The target is a putative iron-sulfur flavoprotein from Eubacteriales, or possibly one domain of it, and the starting design is a 70-residue minibinder. Every structure and binding effect described here is a computed prediction, unverified by experiment.

Target sequence: MNNAFFPKMSLMKVFKKIKEADGIIFASPVHFSGIGGNMKSFLDRTFYVAGANGGLFRHKVAAALVAVRRSGGVATVDQLNHYITYSEMVMATGNYWNVIHGRTPGEAAQDTEGAQTIEVTAANMIWLMRLIENGKGVVPEPNPFKKVYMHFVR

Starting design: MSIQISKEITDDGVIIVHIKLKDDDGEEKKFQFEADYDAFSDDANENLAIALRRLVDRMEELESENKKKN

Structure prediction before any mutation:
Amino acid sequence: MNNAFFPKMSLMKVFKKIKEADGIIFASPVHFSGIGGNMKSFLDRTFYVAGANGGLFRHKVAAALVAVRRSGGVATVDQLNHYITYSEMVMATGNYWNVIHGRTPGEAAQDTEGAQTIEVTAANMIWLMRLIENGKGVVPEPNPFKKVYMHFVR
Amino acid sequence: MSIQISKEITDDGVIIVHIKLKDDDGEEKKFQFEADYDAFSDDANENLAIALRRLVDRMEELESENKKKN
Repeated sequence: MNNAFFPKMSLMKVFKKIKEADGIIFASPVHFSGIGGNMKSFLDRTFYVAGANGGLFRHKVAAALVAVRRSGGVATVDQLNHYITYSEMVMATGNYWNVIHGRTPGEAAQDTEGAQTIEVTAANMIWLMRLIENGKGVVPEPNPFKKVYMHFVR
Repeated sequence: MSIQISKEITDDGVIIVHIKLKDDDGEEKKFQFEADYDAFSDDANENLAIALRRLVDRMEELESENKKKN
């Protein structure tokens, strides 16, 4: 029996909202060139439980978004993207890495290059969501495969 | 097209921002986004919020433009 560890009631509410979503943005600031610790813990638990409950993230459109002061933006985007690629999500891409820069509150509004990358990503997310919606009833979605686990020497 | 935004705090101290868009033809199409704030840095949270607002606003703009082309 595939029994996932069930989290507290607030995480159960999160899974209800995930089931209803057509697209998901995973957004984080940078801490030590990576995802913030609380966010990392949340994502690990959320994606573990989602996988155990029929792949709740499967086929949803997704993108990462990072806010950074100086360094670590791309590394953090890469870490967020690992969840997207692991879970059979449909990654919406941009014309650069989806990172916006700013140190003081509100300074990100001045990052016009980051803003353009965000807008490209937004356009691609909408386009992909429309393609998926228009394909329902016309293009059958692949059935999920039963996961095969390799057993190495005891 | 209207935007509904709600914010929740998880037991882990993660802020979840949910954004819901409704189209003009009366059928609800859900573009739900999940974004987590850093509970330890107000500066990073504000800049992340600016980025998320820019993204949502662009999506709403593109939806409006596509409906006008019909």

The binder sits against the target with three strands and a helix. Its third strand runs alongside a target strand, with backbone hydrogen bonds from binder K30 to target D22 and from binder D36 to target A27. Binder T10, V14 and I16 gather around target F42. On the binder's helix, N47 hydrogen-bonds to the target backbone between G102 and A108, while L48, L52, L55 and M59 cover a largely nonpolar surface.

Each mutant is compared with the working design, the best one so far, which at first is the starting design. Mutations are always in the binder, and target residues are labelled as such.

Q: Is the E63L mutant worth synthesizing if the goal is tighter binding?

A: Probably not; predicted binding looks unchanged. Near the end of the binder's helix, E63 forms a salt bridge with target R130. Leucine gives that up and rests against target I126. Either the two contacts are worth about the same, or neither matters much.

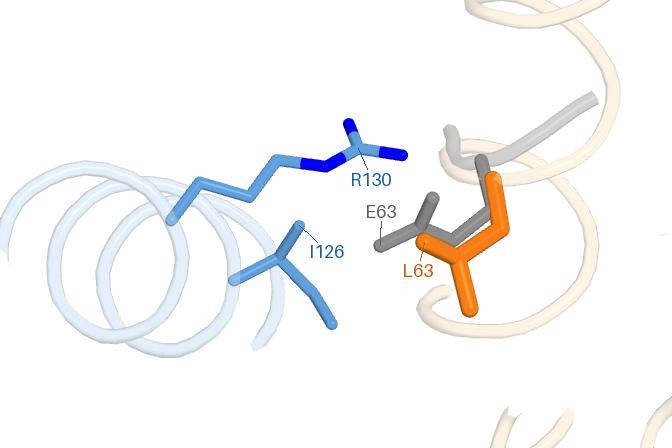
E63L beside target I126 and R130, with the old side chain in gray, the new one in orange and target residues in blue. Each close-up shows one of several predicted models, with close polar atoms joined by dashes; only those that persist from model to model count as bonds in the text.

Q: True or false: the L48Y mutant is predicted to bind less tightly than the working design.

A: True, it is predicted to bind less tightly. L48, on the helix, nestles against target A27, S28 and A67. With tyrosine the binder's placement becomes uncertain, so no new contacts can be described. A large ring with a polar tip may simply not fit there.

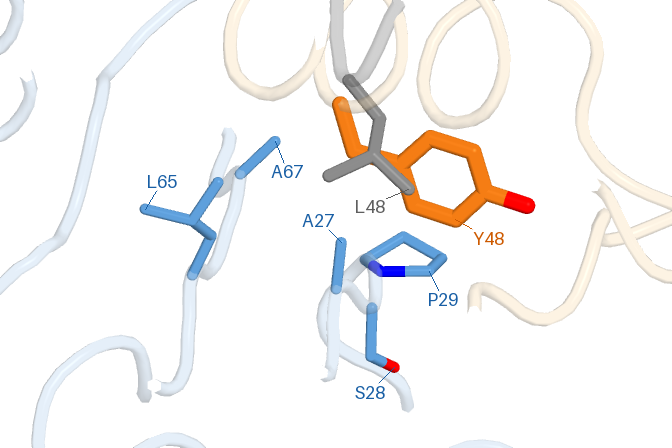
L48Y with target A27, S28, P29, L65 and A67.

Q: Is V14R likely to make the binder stickier toward the target?

A: No, modelled binding is about the same. Binder V14, on the second strand, lies against target F42. Arginine keeps that contact and also reaches target M39. The nonpolar stem of its side chain can plausibly stand in for valine, but the extra reach brings no evident benefit.

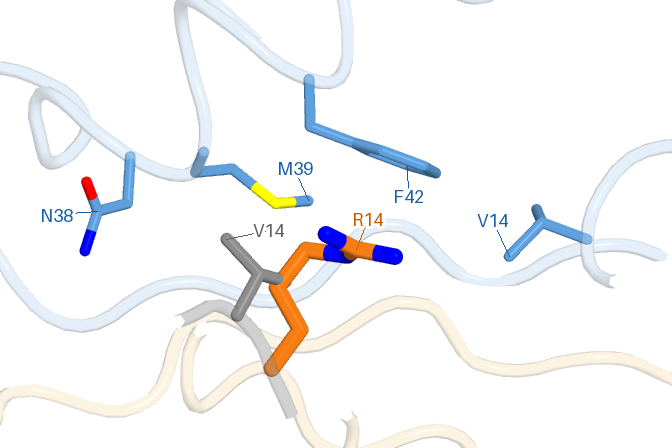
Binder V14R with target V14, N38, M39 and F42.

Q: Assume E63S is introduced. Is binding to the target predicted to drop?

A: No, it is predicted to stay level. The short serine only grazes target R130, and binder R54 loses contact with target I118. Here the salt bridge goes without a nonpolar contact to replace it, which suggests it contributes little.

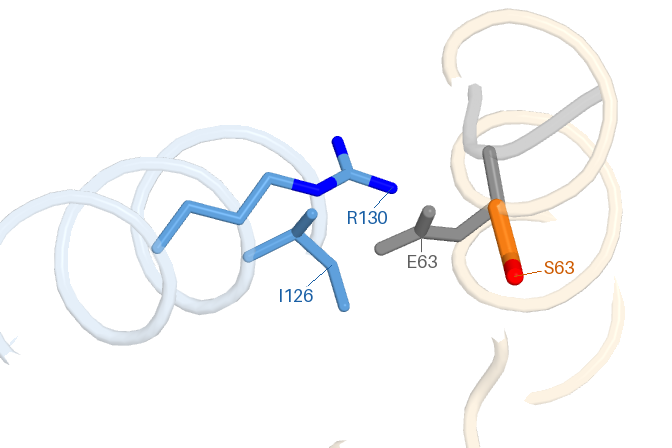
E63S with target I126 and R130.

Q: For tighter binding, is E63Q worth making?

A: Probably not; expected binding hardly moves. Glutamine is about the size of glutamate but uncharged, and the salt bridge to target R130 fades to a glancing contact. With leucine, serine and glutamine all tolerated, this spot appears to ask little of its side chain. E63 stays.

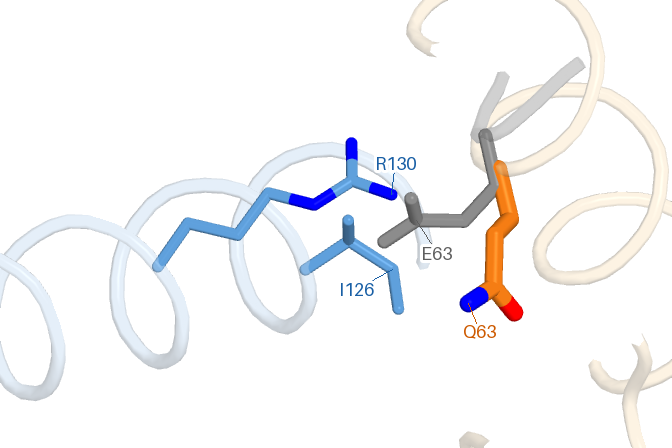
E63Q with target I126 and R130.

Q: True or false: K29E weakens predicted binding relative to the working design.

A: False; predicted binding is roughly equal. K29, on the third strand, pairs with target E133, whereas glutamate finds no steady partner. Elsewhere, binder D12 trades its salt bridge with target R45 for contact with target N38, and binder I15 gains a backbone hydrogen bond to target A27. These shifts may offset the loss, or the lysine's salt bridge may be dispensable.

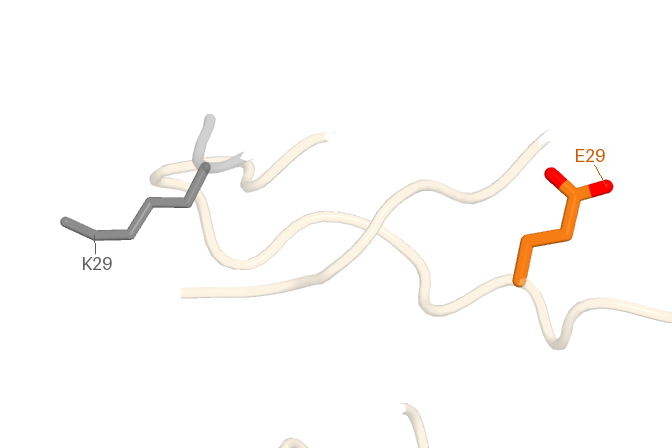
K29E, with the old binder laid onto the new pose and no target residue close enough to be drawn.

Q: Is Q32Y likely to make the binder stickier?

A: No, binding is likely unchanged in the model. Q32, on the third strand, hydrogen-bonds to the backbone of target K17 and touches target K17 and A21. Tyrosine drops that bond, lies against target V14, K17, I18 and I24, and shows backbone pairing with target G23 and I25. Binder E34 picks up target M39, while binder H18 loses target K17. The gains and losses seem to cancel.

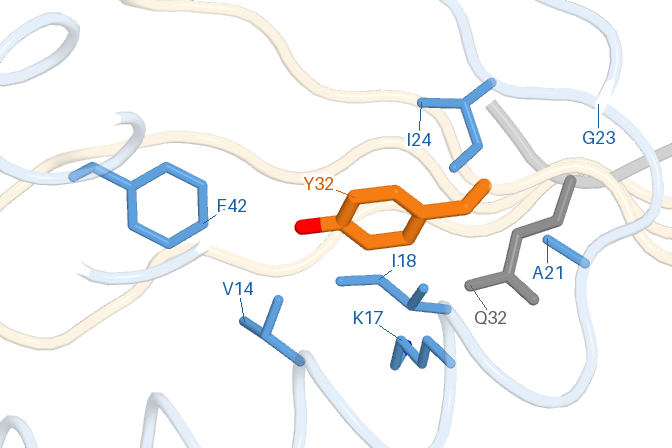
Q32Y with target V14, K17, I18, A21, G23, I24 and F42.

Q: Suppose E34F is introduced. Is binding predicted to drop?

A: No, it is predicted to rise. E34, on the third strand, faces a nonpolar patch that it scarcely touches. Phenylalanine settles against target I18, I24, F26 and F42, and its backbone pairs with target I25 and A27. Binder D36 adds contacts with target S28 and G36, though binder A51 loses target I100. The likely explanation is that a ring fills an oily hollow where a charge is poorly accommodated. E34F joins the working design.

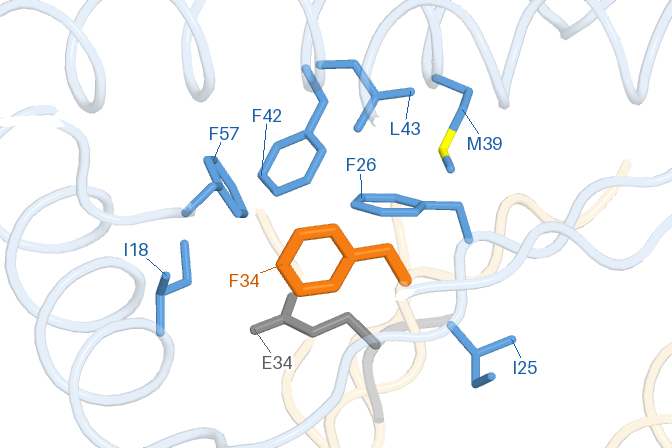
E34F with target I18, I25, F26, M39, F42, L43 and F57.

Q: Is the L55E mutant worth synthesizing for tighter binding?

A: No, it is predicted to bind worse. L55, on the helix, meets target I25, I118 and A122, while glutamate merely brushes A122. Binder Q32, D36 and R54 each lose a contact too. Putting a carboxylate among nonpolar groups probably costs both the packing and the water that a charge needs.

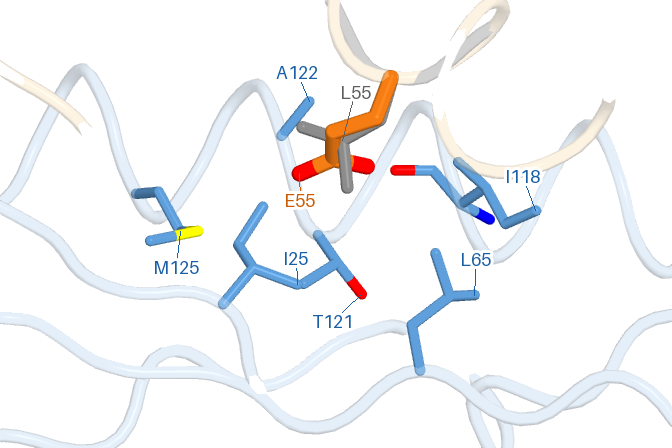
L55E with target I25, L65, I118, T121, A122 and M125.

Q: True or false: the D12E mutant is expected to bind less tightly than the working design.

A: False; expected binding is about equal. From the loop between the first two strands, D12 forms a salt bridge with target R45, touches target F42 and makes a backbone hydrogen bond to target N38. Glutamate keeps all three and adds target S41. Binder I16 gains target F42 as binder Q32 loses target I18. Either acid seems to serve.

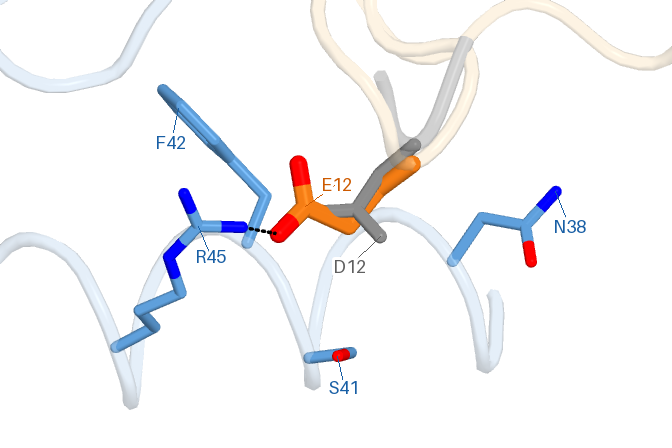
D12E with target N38, S41, F42 and R45.

Q: Is F31I likely to make the binder stickier toward the target?

A: Yes, it is predicted to be far stickier. F31, on the third strand, contacts target G23, I126 and M129, and isoleucine keeps only M129. Binder K29 now rests on target I126, despite coming near the like charge of target R130, and binder I16 shifts from target V14 to F42. These contacts alone do not explain so large a gain. Perhaps a smaller, β-branched residue, which suits a strand, lets its neighbours seat better. F31I is carried forward alongside E34F.

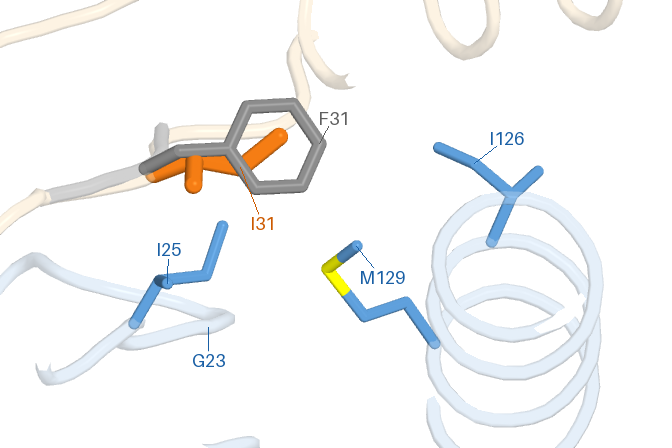
F31I with target G23, I25, I126 and M129.

Q: Assume K29N is introduced. Is binding predicted to drop?

A: Yes, it is predicted to drop sharply. K29 now lays its long side chain on target I126 and M129, and the shorter asparagine reaches only M129. Binder L62 also loses a hydrogen bond with target R130, while binder I16 regains target V14. Lysine's nonpolar stem may matter more than its charge here. K29E is tolerated in the starting design, but lysine does not yet make these contacts in that setting.

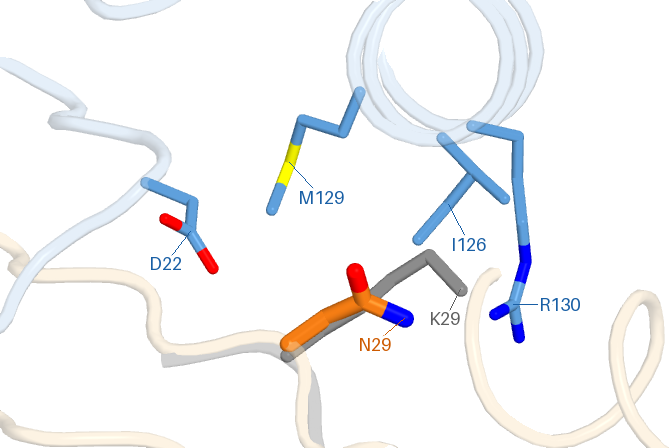
K29N with target D22, I126, M129 and R130.

Q: Is K30R worth making if tighter binding is the goal?

A: Probably not; computed binding looks the same. K30, on the third strand, touches target E20 and pairs its backbone with target D22 and G23. Arginine preserves all of this, as one might expect when the hydrogen bonds come from the main chain and the charge stays positive.

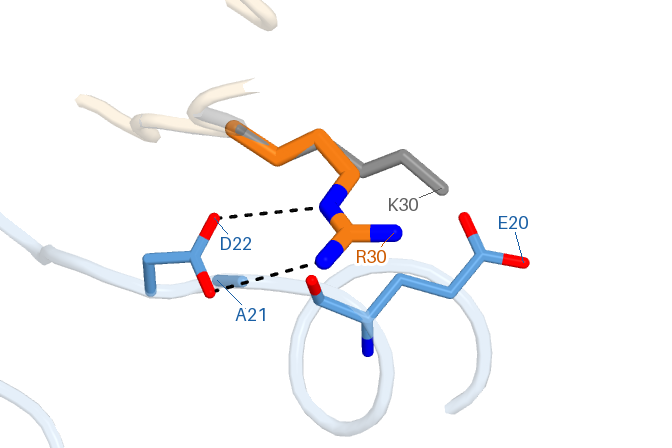
K30R with target E20, A21 and D22.

Q: True or false: I31Y leaves predicted binding weaker than in the working design.

A: True, it is predicted to be much weaker. Tyrosine keeps isoleucine's contact with target M129 and touches target G23, as phenylalanine does. Binder K29 comes off target I126 and M129, and binder E27 moves away from the like charge of target E133. Both aromatic residues fare far worse than isoleucine, suggesting that a ring here crowds this end of the strand and keeps K29 from seating fully.

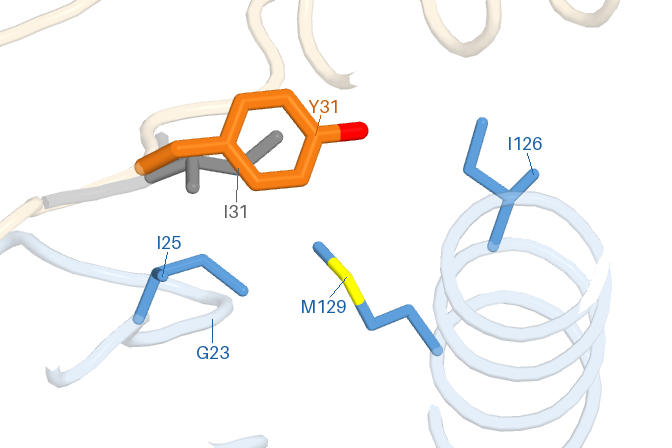
I31Y with target G23, I25, I126 and M129.

Q: Is E8D likely to make the binder stickier?

A: No, predicted binding is essentially unchanged. E8, on the first strand, touches target M9, and the shorter aspartate does too. Binder I16 moves from target F42 to V14, and binder L52 loses target A27, with no evident net cost. The acid's length appears unimportant.

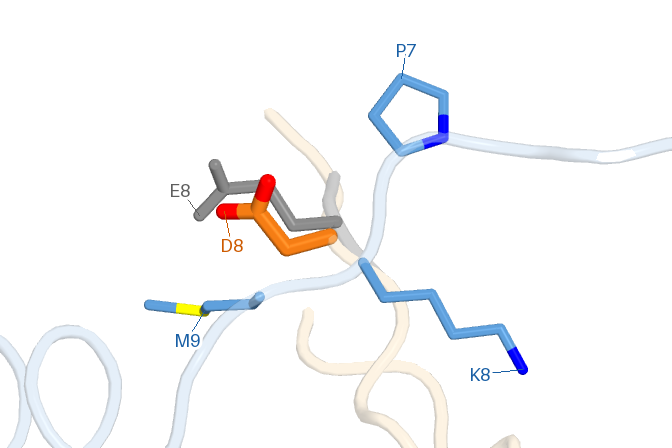
E8D with target P7, K8 and M9.

Q: Assume Q32Y is introduced now, alongside E34F+F31I. Is binding predicted to drop?

A: Yes, it is predicted to drop. Tyrosine keeps glutamine's backbone pairing and its contacts with target K17 and A21, but swaps the hydrogen bond to K17's backbone for one to target E20. Binder E8 and K30 gain salt bridges, while binder D12, I16 and H18 lose contacts with target N38, F42 and K17, respectively. In the starting design, where this mutation is neutral, the ring lies on target I18 and I24. F34 now occupies that patch, which may leave tyrosine a poorer berth. Q32 stays.

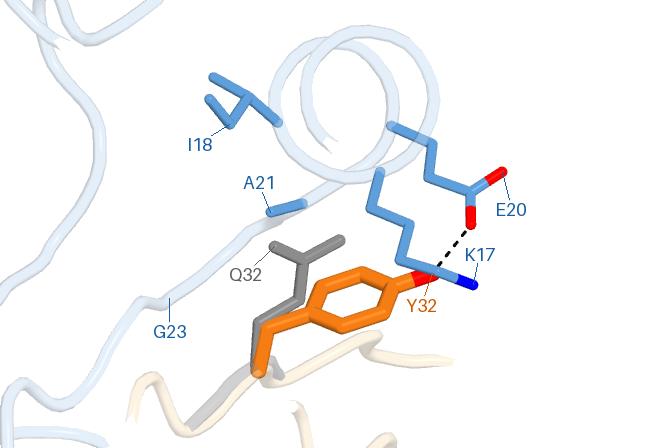
Q32Y with target K17, I18, E20, A21 and G23.

Q: Is the A35V mutant worth synthesizing if the goal is tighter binding?

A: Yes, likely worth it; predicted binding improves. A35, on the third strand, only just reaches target A27, and valine sits firmly against it. Binder Q32 loses its hydrogen bond to the backbone of target K17. Valine's two extra methyl groups plausibly close a small gap, and its branched shape favors a strand. A35V joins the working design.

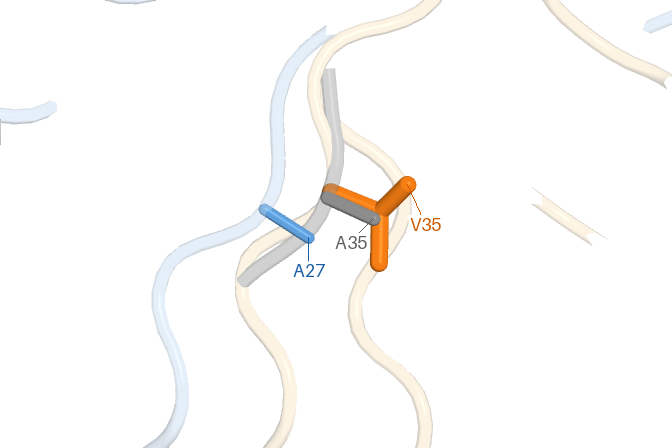
A35V with target A27.

The best design overall carries E34F+F31I+A35V. It is predicted to bind far better than the starting design, and its interface is modelled with confidence.

Final design: MSIQISKEITDDGVIIVHIKLKDDDGEEKKIQFFVDYDAFSDDANENLAIALRRLVDRMEELESENKKKN

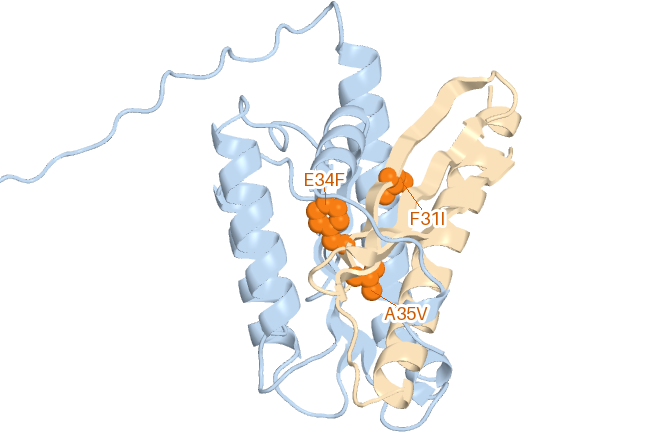
The whole final complex, with the target in pale blue, the binder in pale orange and the side chains that differ from the start as orange spheres.

The predictions favor a binder whose third strand pairs with the target backbone from D22 to A27 and carries nonpolar side chains sized to each site. Binder position 34 does well with an aromatic ring among target I18, I24, F26, F42 and F57. Position 31 prefers a compact, branched residue against target I25 and M129, and position 35 prefers valine to alanine over target A27. With I31 in place, position 29 favors a long lysine that can lie across target I126 and M129. On the helix, leucine suits both 48 and 55. The hydrogen bonds from binder N47 persist from start to finish, though no mutant tests them.

The predictions argue against an aromatic ring at binder position 31, tyrosine at 48, a negative charge at 34 or 55, asparagine at 29, and tyrosine at 32 once F34 and I31 are present. The substitutions tried at 8, 12, 14, 30 and 63 make little difference. Overall, the model favors well-fitted nonpolar packing along the paired strand over adjustments to the charged residues at the rim.